Client: What surface does my binder cover on this Kushneria glutaredoxin?

The target sequence is MQDNMDQVVRTPQEQADVDQQCRNLALYEYESCPFCRRVLHEIERLSLNIELRNTREDPTAREELREGGGRTTVPCLRITQETGGAHWMYESADIAAWLRQQFG

The starting minibinder is DRFEELARAFRRYLERADVYSPEDEAEIRRLLEANPGREEAVQALVDFLQEKMPDVSPRDAREFVEEQFQ

Predicted structure:
Amino acid sequence: MQDNMDQVVRTPQEQADVDQQCRNLALYEYESCPFCRRVLHEIERLSLNIELRNTREDPTAREELREGGGRTTVPCLRITQETGGAHWMYESADIAAWLRQQFG
Amino acid sequence: DRFEELARAFRRYLERADVYSPEDEAEIRRLLEANPGREEAVQALVDFLQEKMPDVSPRDAREFVEEQFQ
Repeated sequence: MQDNMDQVVRTPQEQADVDQQCRNLALYEYESCPFCRRVLHEIERLSLNIELRNTREDPTAREELREGGGRTTVPCLRITQETGGAHWMYESADIAAWLRQQFG
Repeated sequence: DRFEELARAFRRYLERADVYSPEDEAEIRRLLEANPGREEAVQALVDFLQEKMPDVSPRDAREFVEEQFQ
């Protein structure tokens, strides 16, 4: 897989804009999950500041995932929309691809 | 051999997920021996992985298993 991609570097204003967009995002995960690490690697490479919700250490996070998304599998990216709802994107490959498309 | 390479890959992943147990290698061998066809072996290992890691989607589990078969 692509592990030799350079980290994204932005101007301060571009980074501030990205940070603002990322306030609408939360990643449901746990640290020891290998598939979660695929997504976490992309977050680091893309220089994103995304809230992490640990579903093994925080029962509230696991319940949020079950009730909002319908499944407790991780990773899952919650995308809060201006309309007040949220889109729950599952599958590590889809999440990684979406992040690259939005912020790469 | 093929079994040893596959078992090492599973061990590495299960250890990183903190769910590896000493019995896993023997179970993997049993599943491969009981399922000599490729698709049957893949499905048996997907089921095994999901039992060890119920928070992993079937799609992610299958991707990992298929990578071990090339």

Consultant: It covers the target's active-site region, Tyr30 to Arg38, along with the Thr72 to Pro75 loop and Glu91 to Asp94. All structures and effects on binding here are computed rather than measured, and may be mistaken.

Client: The first trial changes binder Tyr13 to Ser, Arg16 to Met and Asp18 to Glu. Tyr13 rests on target Pro34, Arg16 on the like-charged target Arg37, and Asp18 has no steady partner. Is this predicted to be the better binder?

Consultant: Yes, predicted better, and it becomes the current lead. Met16 lies against target Pro34 and Arg37, Ser13 only grazes Pro34, and Glu18 stays free. Relieving charge repulsion may help, but no substitution can be credited alone.

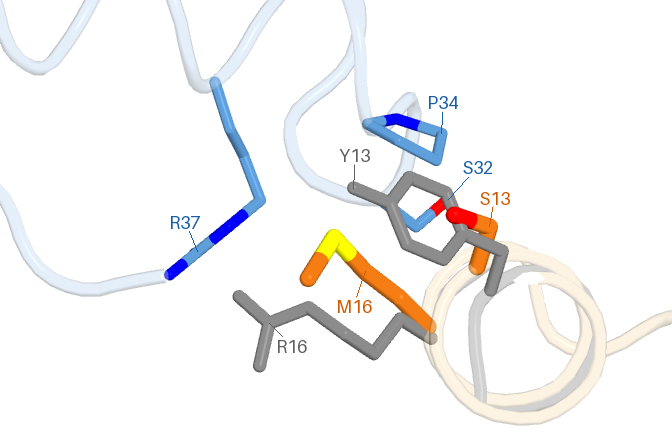
Binder Arg16 to Met and Tyr13 to Ser near target Ser32, Pro34 and Arg37, with old side chains gray, new ones orange and target residues blue. In every panel, a dashed line is a polar contact in that particular model; the text counts only contacts that most of the models share.

Client: Binder Asp60 touches target Phe35 and Glu91 and hydrogen-bonds to Ser92. Does Asp60 to Val push affinity up or down?

Consultant: Sharply down, the predictions say, with no reliable pose. Valine's side chain cannot hydrogen-bond, which probably costs an anchor on target Ser92.

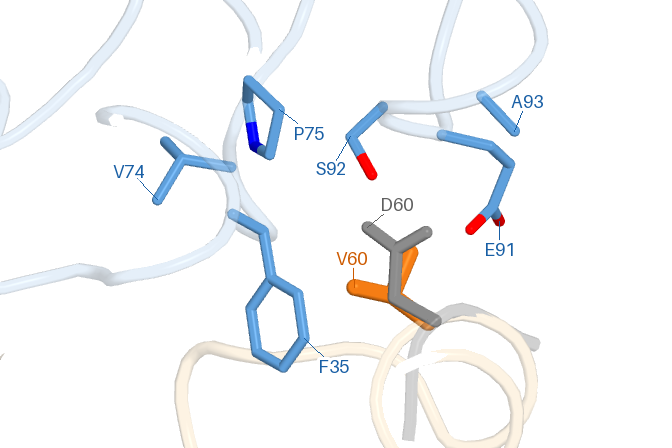
Binder Asp60 to Val near target Phe35, Glu91 and Ser92.

Client: Binder Val56 and Phe64 contact target Phe35, while Arg59 forms a salt bridge with target Asp94. Do Val56 to Ile, Arg59 to Ala and Phe64 to Gln together impair binding?

Consultant: Yes, predicted binding is badly impaired, and no dependable complex emerges. Losing the salt bridge or the aromatic packing could be responsible.

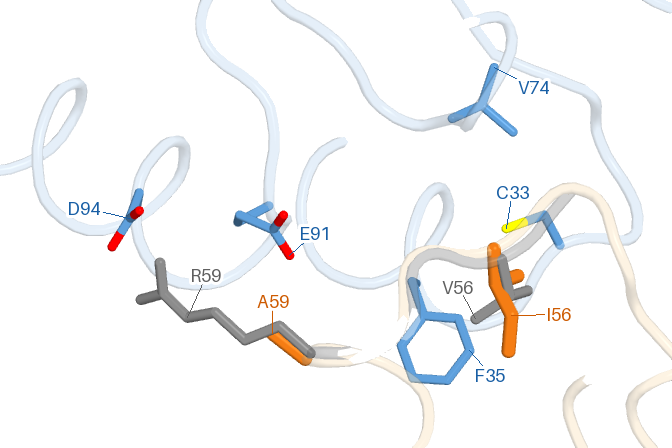
Binder Val56 to Ile and Arg59 to Ala near target Phe35, Glu91 and Asp94.

Client: Next come binder Met16 to Arg, Met53 to Leu and Val56 to Ser. Both methionines touch target Pro34, Met16 also meets Arg37, and Val56 meets Phe35. Is this predicted to bind more strongly?

Consultant: Yes, it appears stronger in the predictions, so all three carry forward. Leu53 and Ser56 keep their predecessors' partners, while Arg16 again faces target Arg37. The contacts don't explain the gain, though that repulsion is evidently tolerable.

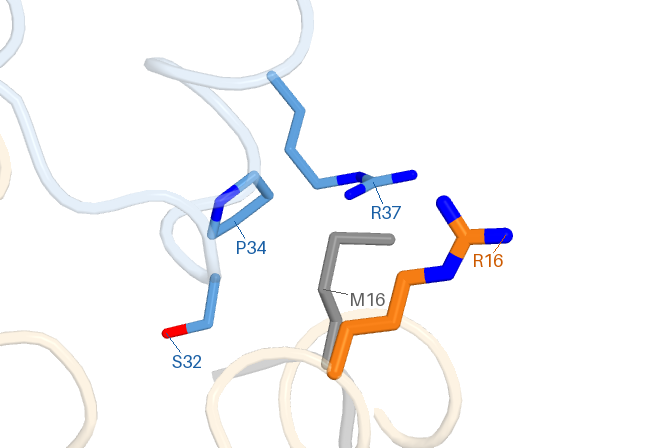
Binder Met16 to Arg near target Ser32, Pro34 and Arg37.

Client: Binder Ile28, in the second helix, has no lasting target contact. Judge Ile28 to Val: does binding drop?

Consultant: No, predicted binding holds steady. Valine is also away from the interface, where a small trim presumably matters little. The current lead stays.

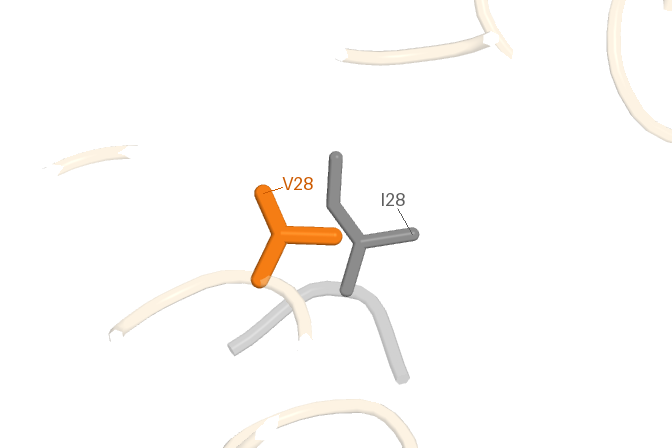
Binder Ile28 to Val, with no target residue close enough to draw.

Client: Binder Phe64 sits against target Phe35. Can I order Phe64 to Trp without worrying about losing binding?

Consultant: Yes, binding is expected to hold steady. The larger ring meets the same partner and seemingly adds nothing, so Phe64 stays.

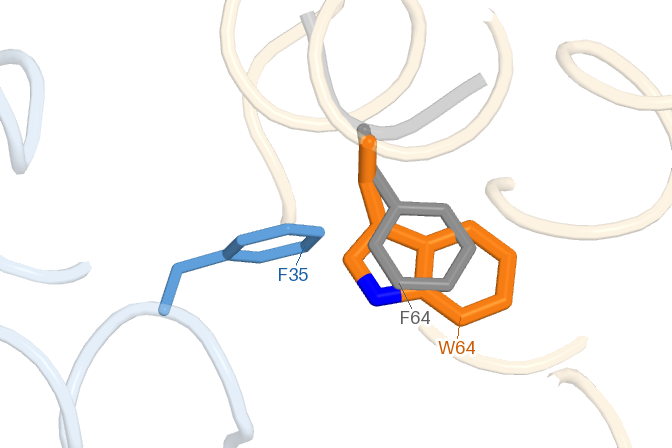
Binder Phe64 to Trp beside target Phe35.

Client: Consider binder Ala17 to Leu, Leu53 to Arg and Arg59 to Lys. Ala17 grazes target Ser32, Leu53 touches Pro34, and Arg59 pairs with Asp94. Is this the better binder?

Consultant: No, predicted far worse, without a trustworthy pose. Crowding at binder position 17, new charge at 53 or an altered salt bridge could each contribute.

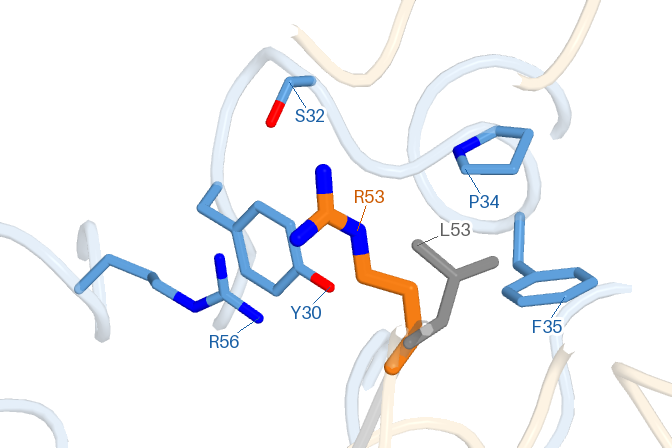
Binder Leu53 to Arg near target Tyr30, Pro34, Phe35 and Arg56.

Client: Binder Ser13, in the first helix, now contacts target Pro34. I'd welcome your opinion on whether Ser13 to Leu moves affinity up or down.

Consultant: Up, by prediction, and it joins the current lead. Leucine reaches both target Pro34 and Phe35, probably burying more of this hydrophobic patch. Binder Ala17 also settles against Pro34, and Glu18 against target Ser32.

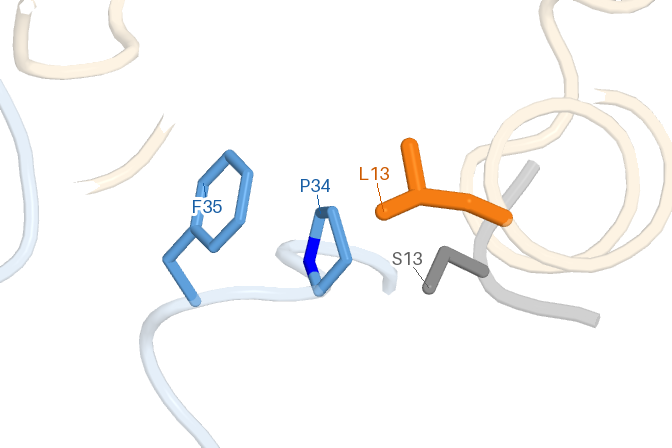
Binder Ser13 to Leu beside target Pro34 and Phe35.

Client: Binder Arg16 lies against target Arg37. Does Arg16 to Gln impair binding?

Consultant: No, modelled binding is left intact, and the current lead stays. Glutamine touches target Pro34 and Arg37 without repulsion, which suggests the like charges cost little.

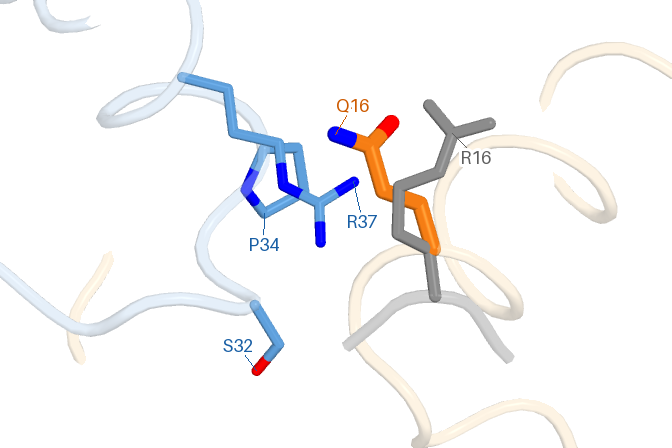
Binder Arg16 to Gln near target Ser32, Pro34 and Arg37.

Client: Take binder Glu18 to Trp, Asp55 to Glu and Arg59 to Thr. Glu18 touches target Ser32, Asp55 bonds to Arg62, Thr72 and the Val74 backbone, and Arg59 pairs with Asp94. Is binding stronger?

Consultant: No, it appears weaker in the predictions. Glu55 adds a salt bridge to target Arg56 but loses Thr72, Trp18 hardly reaches Ser32, and Thr59 gives up Asp94. Those losses may outweigh the new bridge.

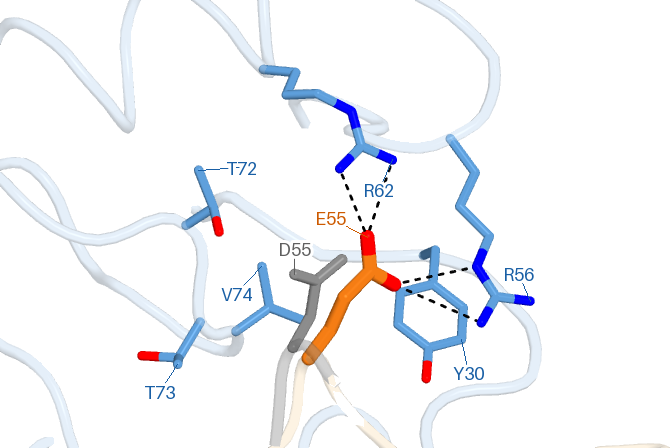
Binder Asp55 to Glu among target Tyr30, Arg56, Arg62, Thr72 and Val74.

Client: Binder Asp55, Arg59 and Asp60 engage target Arg62, Asp94 and Ser92, respectively. Judge Asp55 to Asn, Arg59 to Asp and Asp60 to Asn: does binding drop?

Consultant: Yes, predicted binding drops steeply, and the binder's placement is uncertain. Two salt bridges become impossible, and Asp59 would face acidic target residues, a plausible combined cause.

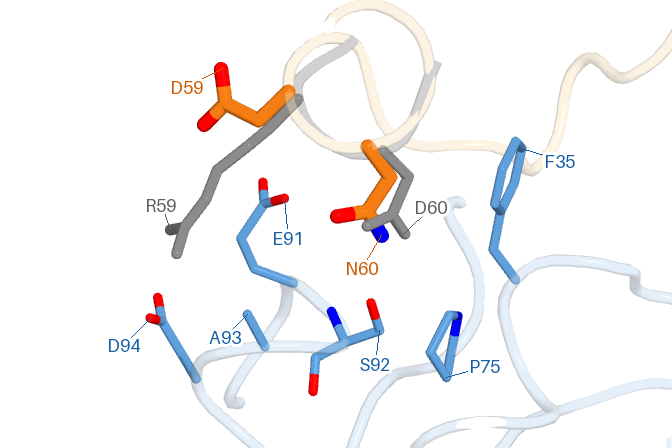
Binder Asp60 to Asn and Arg59 to Asp, laid onto the earlier design's pose, near target Glu91, Ser92 and Asp94.

Client: Binder Arg16 still neighbors target Arg37. Can I order Arg16 to Glu without losing binding?

Consultant: Yes, predicted binding should hold steady, leaving the current lead unchanged. Glu16 forms a salt bridge with target Arg37, but binder Glu63 loses its bridge to Arg38 and Leu13 leaves Phe35. The changes may cancel.

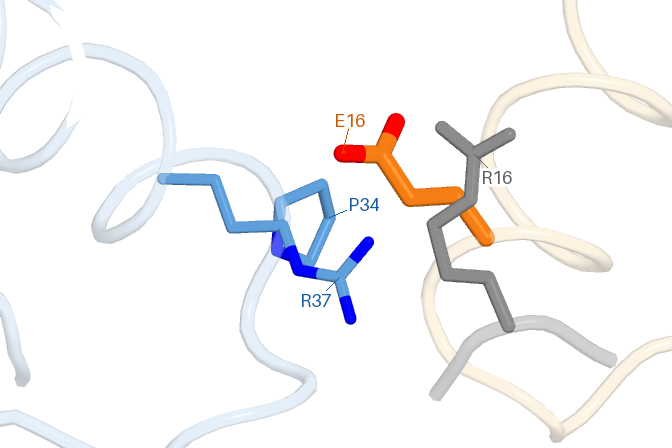
Binder Arg16 to Glu beside target Pro34 and Arg37.

Client: At that same spot beside target Arg37, is binder Arg16 to Phe predicted to be the better binder?

Consultant: Yes, predicted better, making it the current lead. The ring spreads over target Ser32, Cys33, Pro34 and Arg37. Since neutralizing or reversing the charge makes little difference, broad packing is the likely benefit.

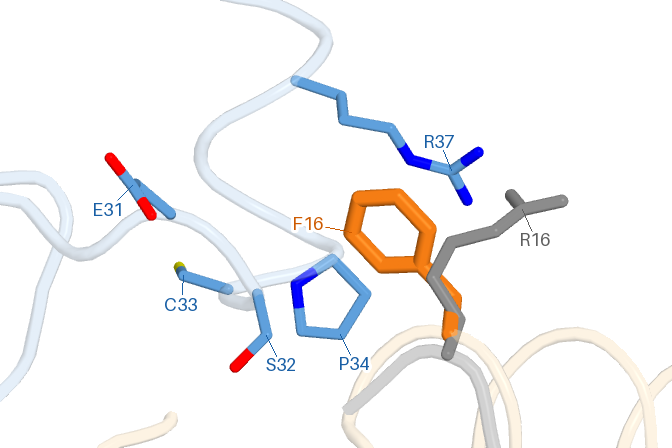
Binder Arg16 to Phe against target Ser32, Cys33, Pro34 and Arg37.

Client: Besides that contact by binder Phe16, Glu18 touches target Ser32 and Glu63 pairs with Arg38. Do Phe16 to Met, Glu18 to Ile and Glu63 to Phe push affinity up or down?

Consultant: Down, as computed. Met16 keeps only target Pro34 and Arg37, and neither Ile18 nor Phe63 finds a steady partner. Any of these losses might matter.

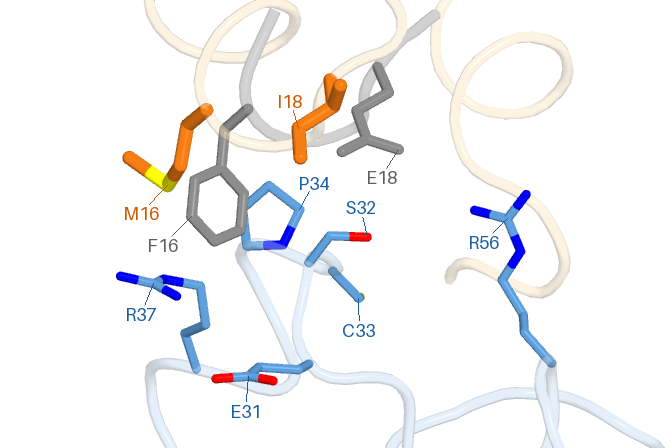
Binder Phe16 to Met and Glu18 to Ile near target Ser32, Cys33, Pro34 and Arg37.

Client: Binder Asp60 touches target Phe35 and hydrogen-bonds to Ser92. Does Asp60 to Glu impair binding?

Consultant: Yes, severely, according to the predictions. Glu60 keeps those contacts, but binder Asp55 loses target Arg62 and Glu18 loses Ser32. The longer side chain may shift the binder, so length seems to count alongside hydrogen bonding.

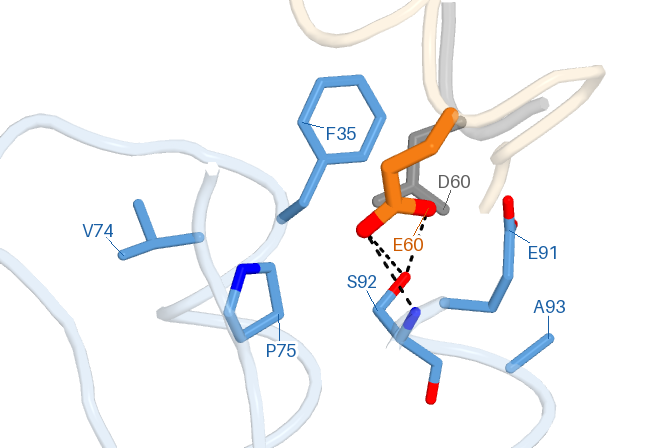
Binder Asp60 to Glu near target Phe35, Glu91 and Ser92.

Client: Now binder Leu13 to Ser, Glu18 to Lys and Glu63 to Trp. Leu13 covers target Pro34 and Phe35, Glu18 meets Ser32, and Glu63 pairs with Arg38. Does this bind more strongly?

Consultant: No, predicted binding is much weaker. Trp63 lies against target Phe35 and Arg38 without a salt bridge, Ser13 merely brushes Pro34, and Lys18 is free. Undoing the helpful leucine probably explains some of it.

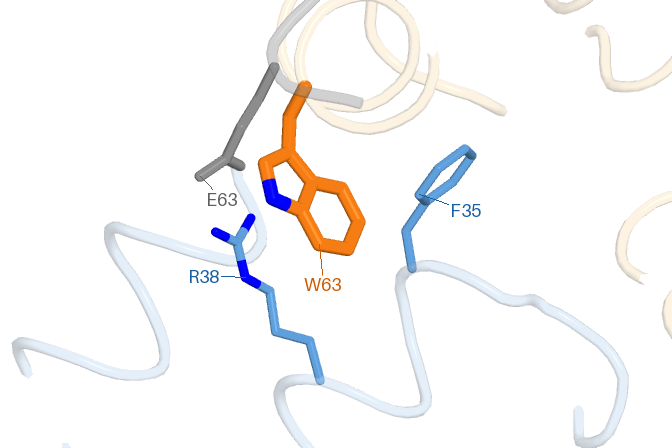
Binder Glu63 to Trp beside target Phe35 and Arg38.

Client: Binder Leu53, in a loop, only skims target Tyr30, Pro34 and Phe35. Judge Leu53 to Arg alone: does binding drop?

Consultant: Yes, predicted binding falls heavily. Arg53 hydrogen-bonds to target Tyr30 but approaches target Arg56, so repulsion near a hydrophobic patch is a likely cost. This substitution could also account for the earlier loss with the trio containing it.

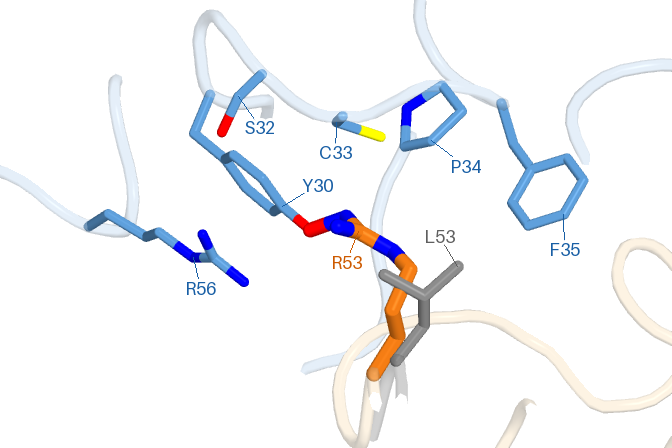
Binder Leu53 to Arg near target Tyr30, Pro34, Phe35 and Arg56.

Client: Binder Leu13 rests on target Pro34 and Phe35. Can I order Leu13 to Met without losing binding?

Consultant: Yes, binding is expected to hold steady. Methionine, similarly sized and hydrophobic, covers the same pair. Leu13 stays.

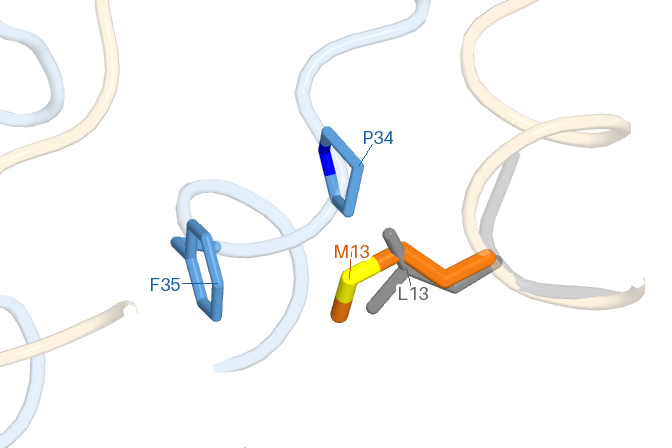
Binder Leu13 to Met beside target Pro34 and Phe35.

Client: Binder Ala17 touches target Pro34, Glu18 meets Ser32, and Asp55 bonds to Arg62 and the Val74 backbone. With Ala17 to Gly, Glu18 to Phe and Asp55 to Glu, is the binder better?

Consultant: No, predicted far worse. Phe18 and Glu55 keep those partners, and Glu55 adds target Thr72. However, Gly17 leaves target Pro34, and binder Phe16 loses Cys33 and Pro34. Glycine may loosen the helix, though this trial cannot isolate it.

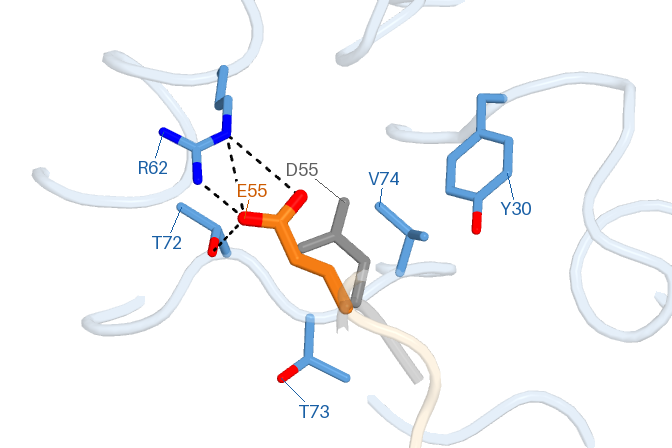
Binder Asp55 to Glu near target Arg62, Thr72 and Val74.

Client: Which design is best overall?

Consultant: The one from the Arg16 to Phe trial, predicted to bind far better than the start, with a confidently modelled interface. It carries Tyr13 to Leu, Arg16 to Phe, Asp18 to Glu, Met53 to Leu and Val56 to Ser.

Its sequence is DRFEELARAFRRLLEFAEVYSPEDEAEIRRLLEANPGREEAVQALVDFLQEKLPDSSPRDAREFVEEQFQ

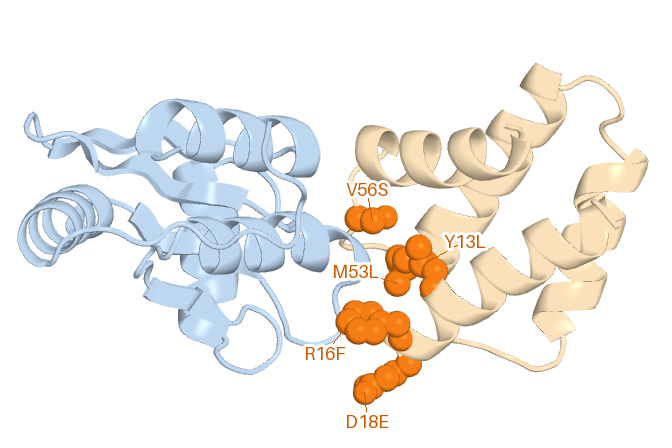
The final complex, with the target pale blue, the binder pale orange and side chains that differ from the start as orange spheres.

Client: What does this target want from a binder?

Consultant: The predictions favor hydrophobic cover around target Pro34 and Phe35: leucine or methionine at binder position 13, phenylalanine at 16 and an aromatic ring at 64, with Ala17 and Ser56 alongside. At 16, packing appears to matter more than charge.

They also favor binder Asp60 bonded to target Ser92. Binder Asp55, Arg59 and Glu63 pair with target Arg62, Asp94 and Arg38 and look worth keeping, although they are only ever changed in groups. The clearest things to avoid are valine or glutamate at binder position 60 and arginine at 53.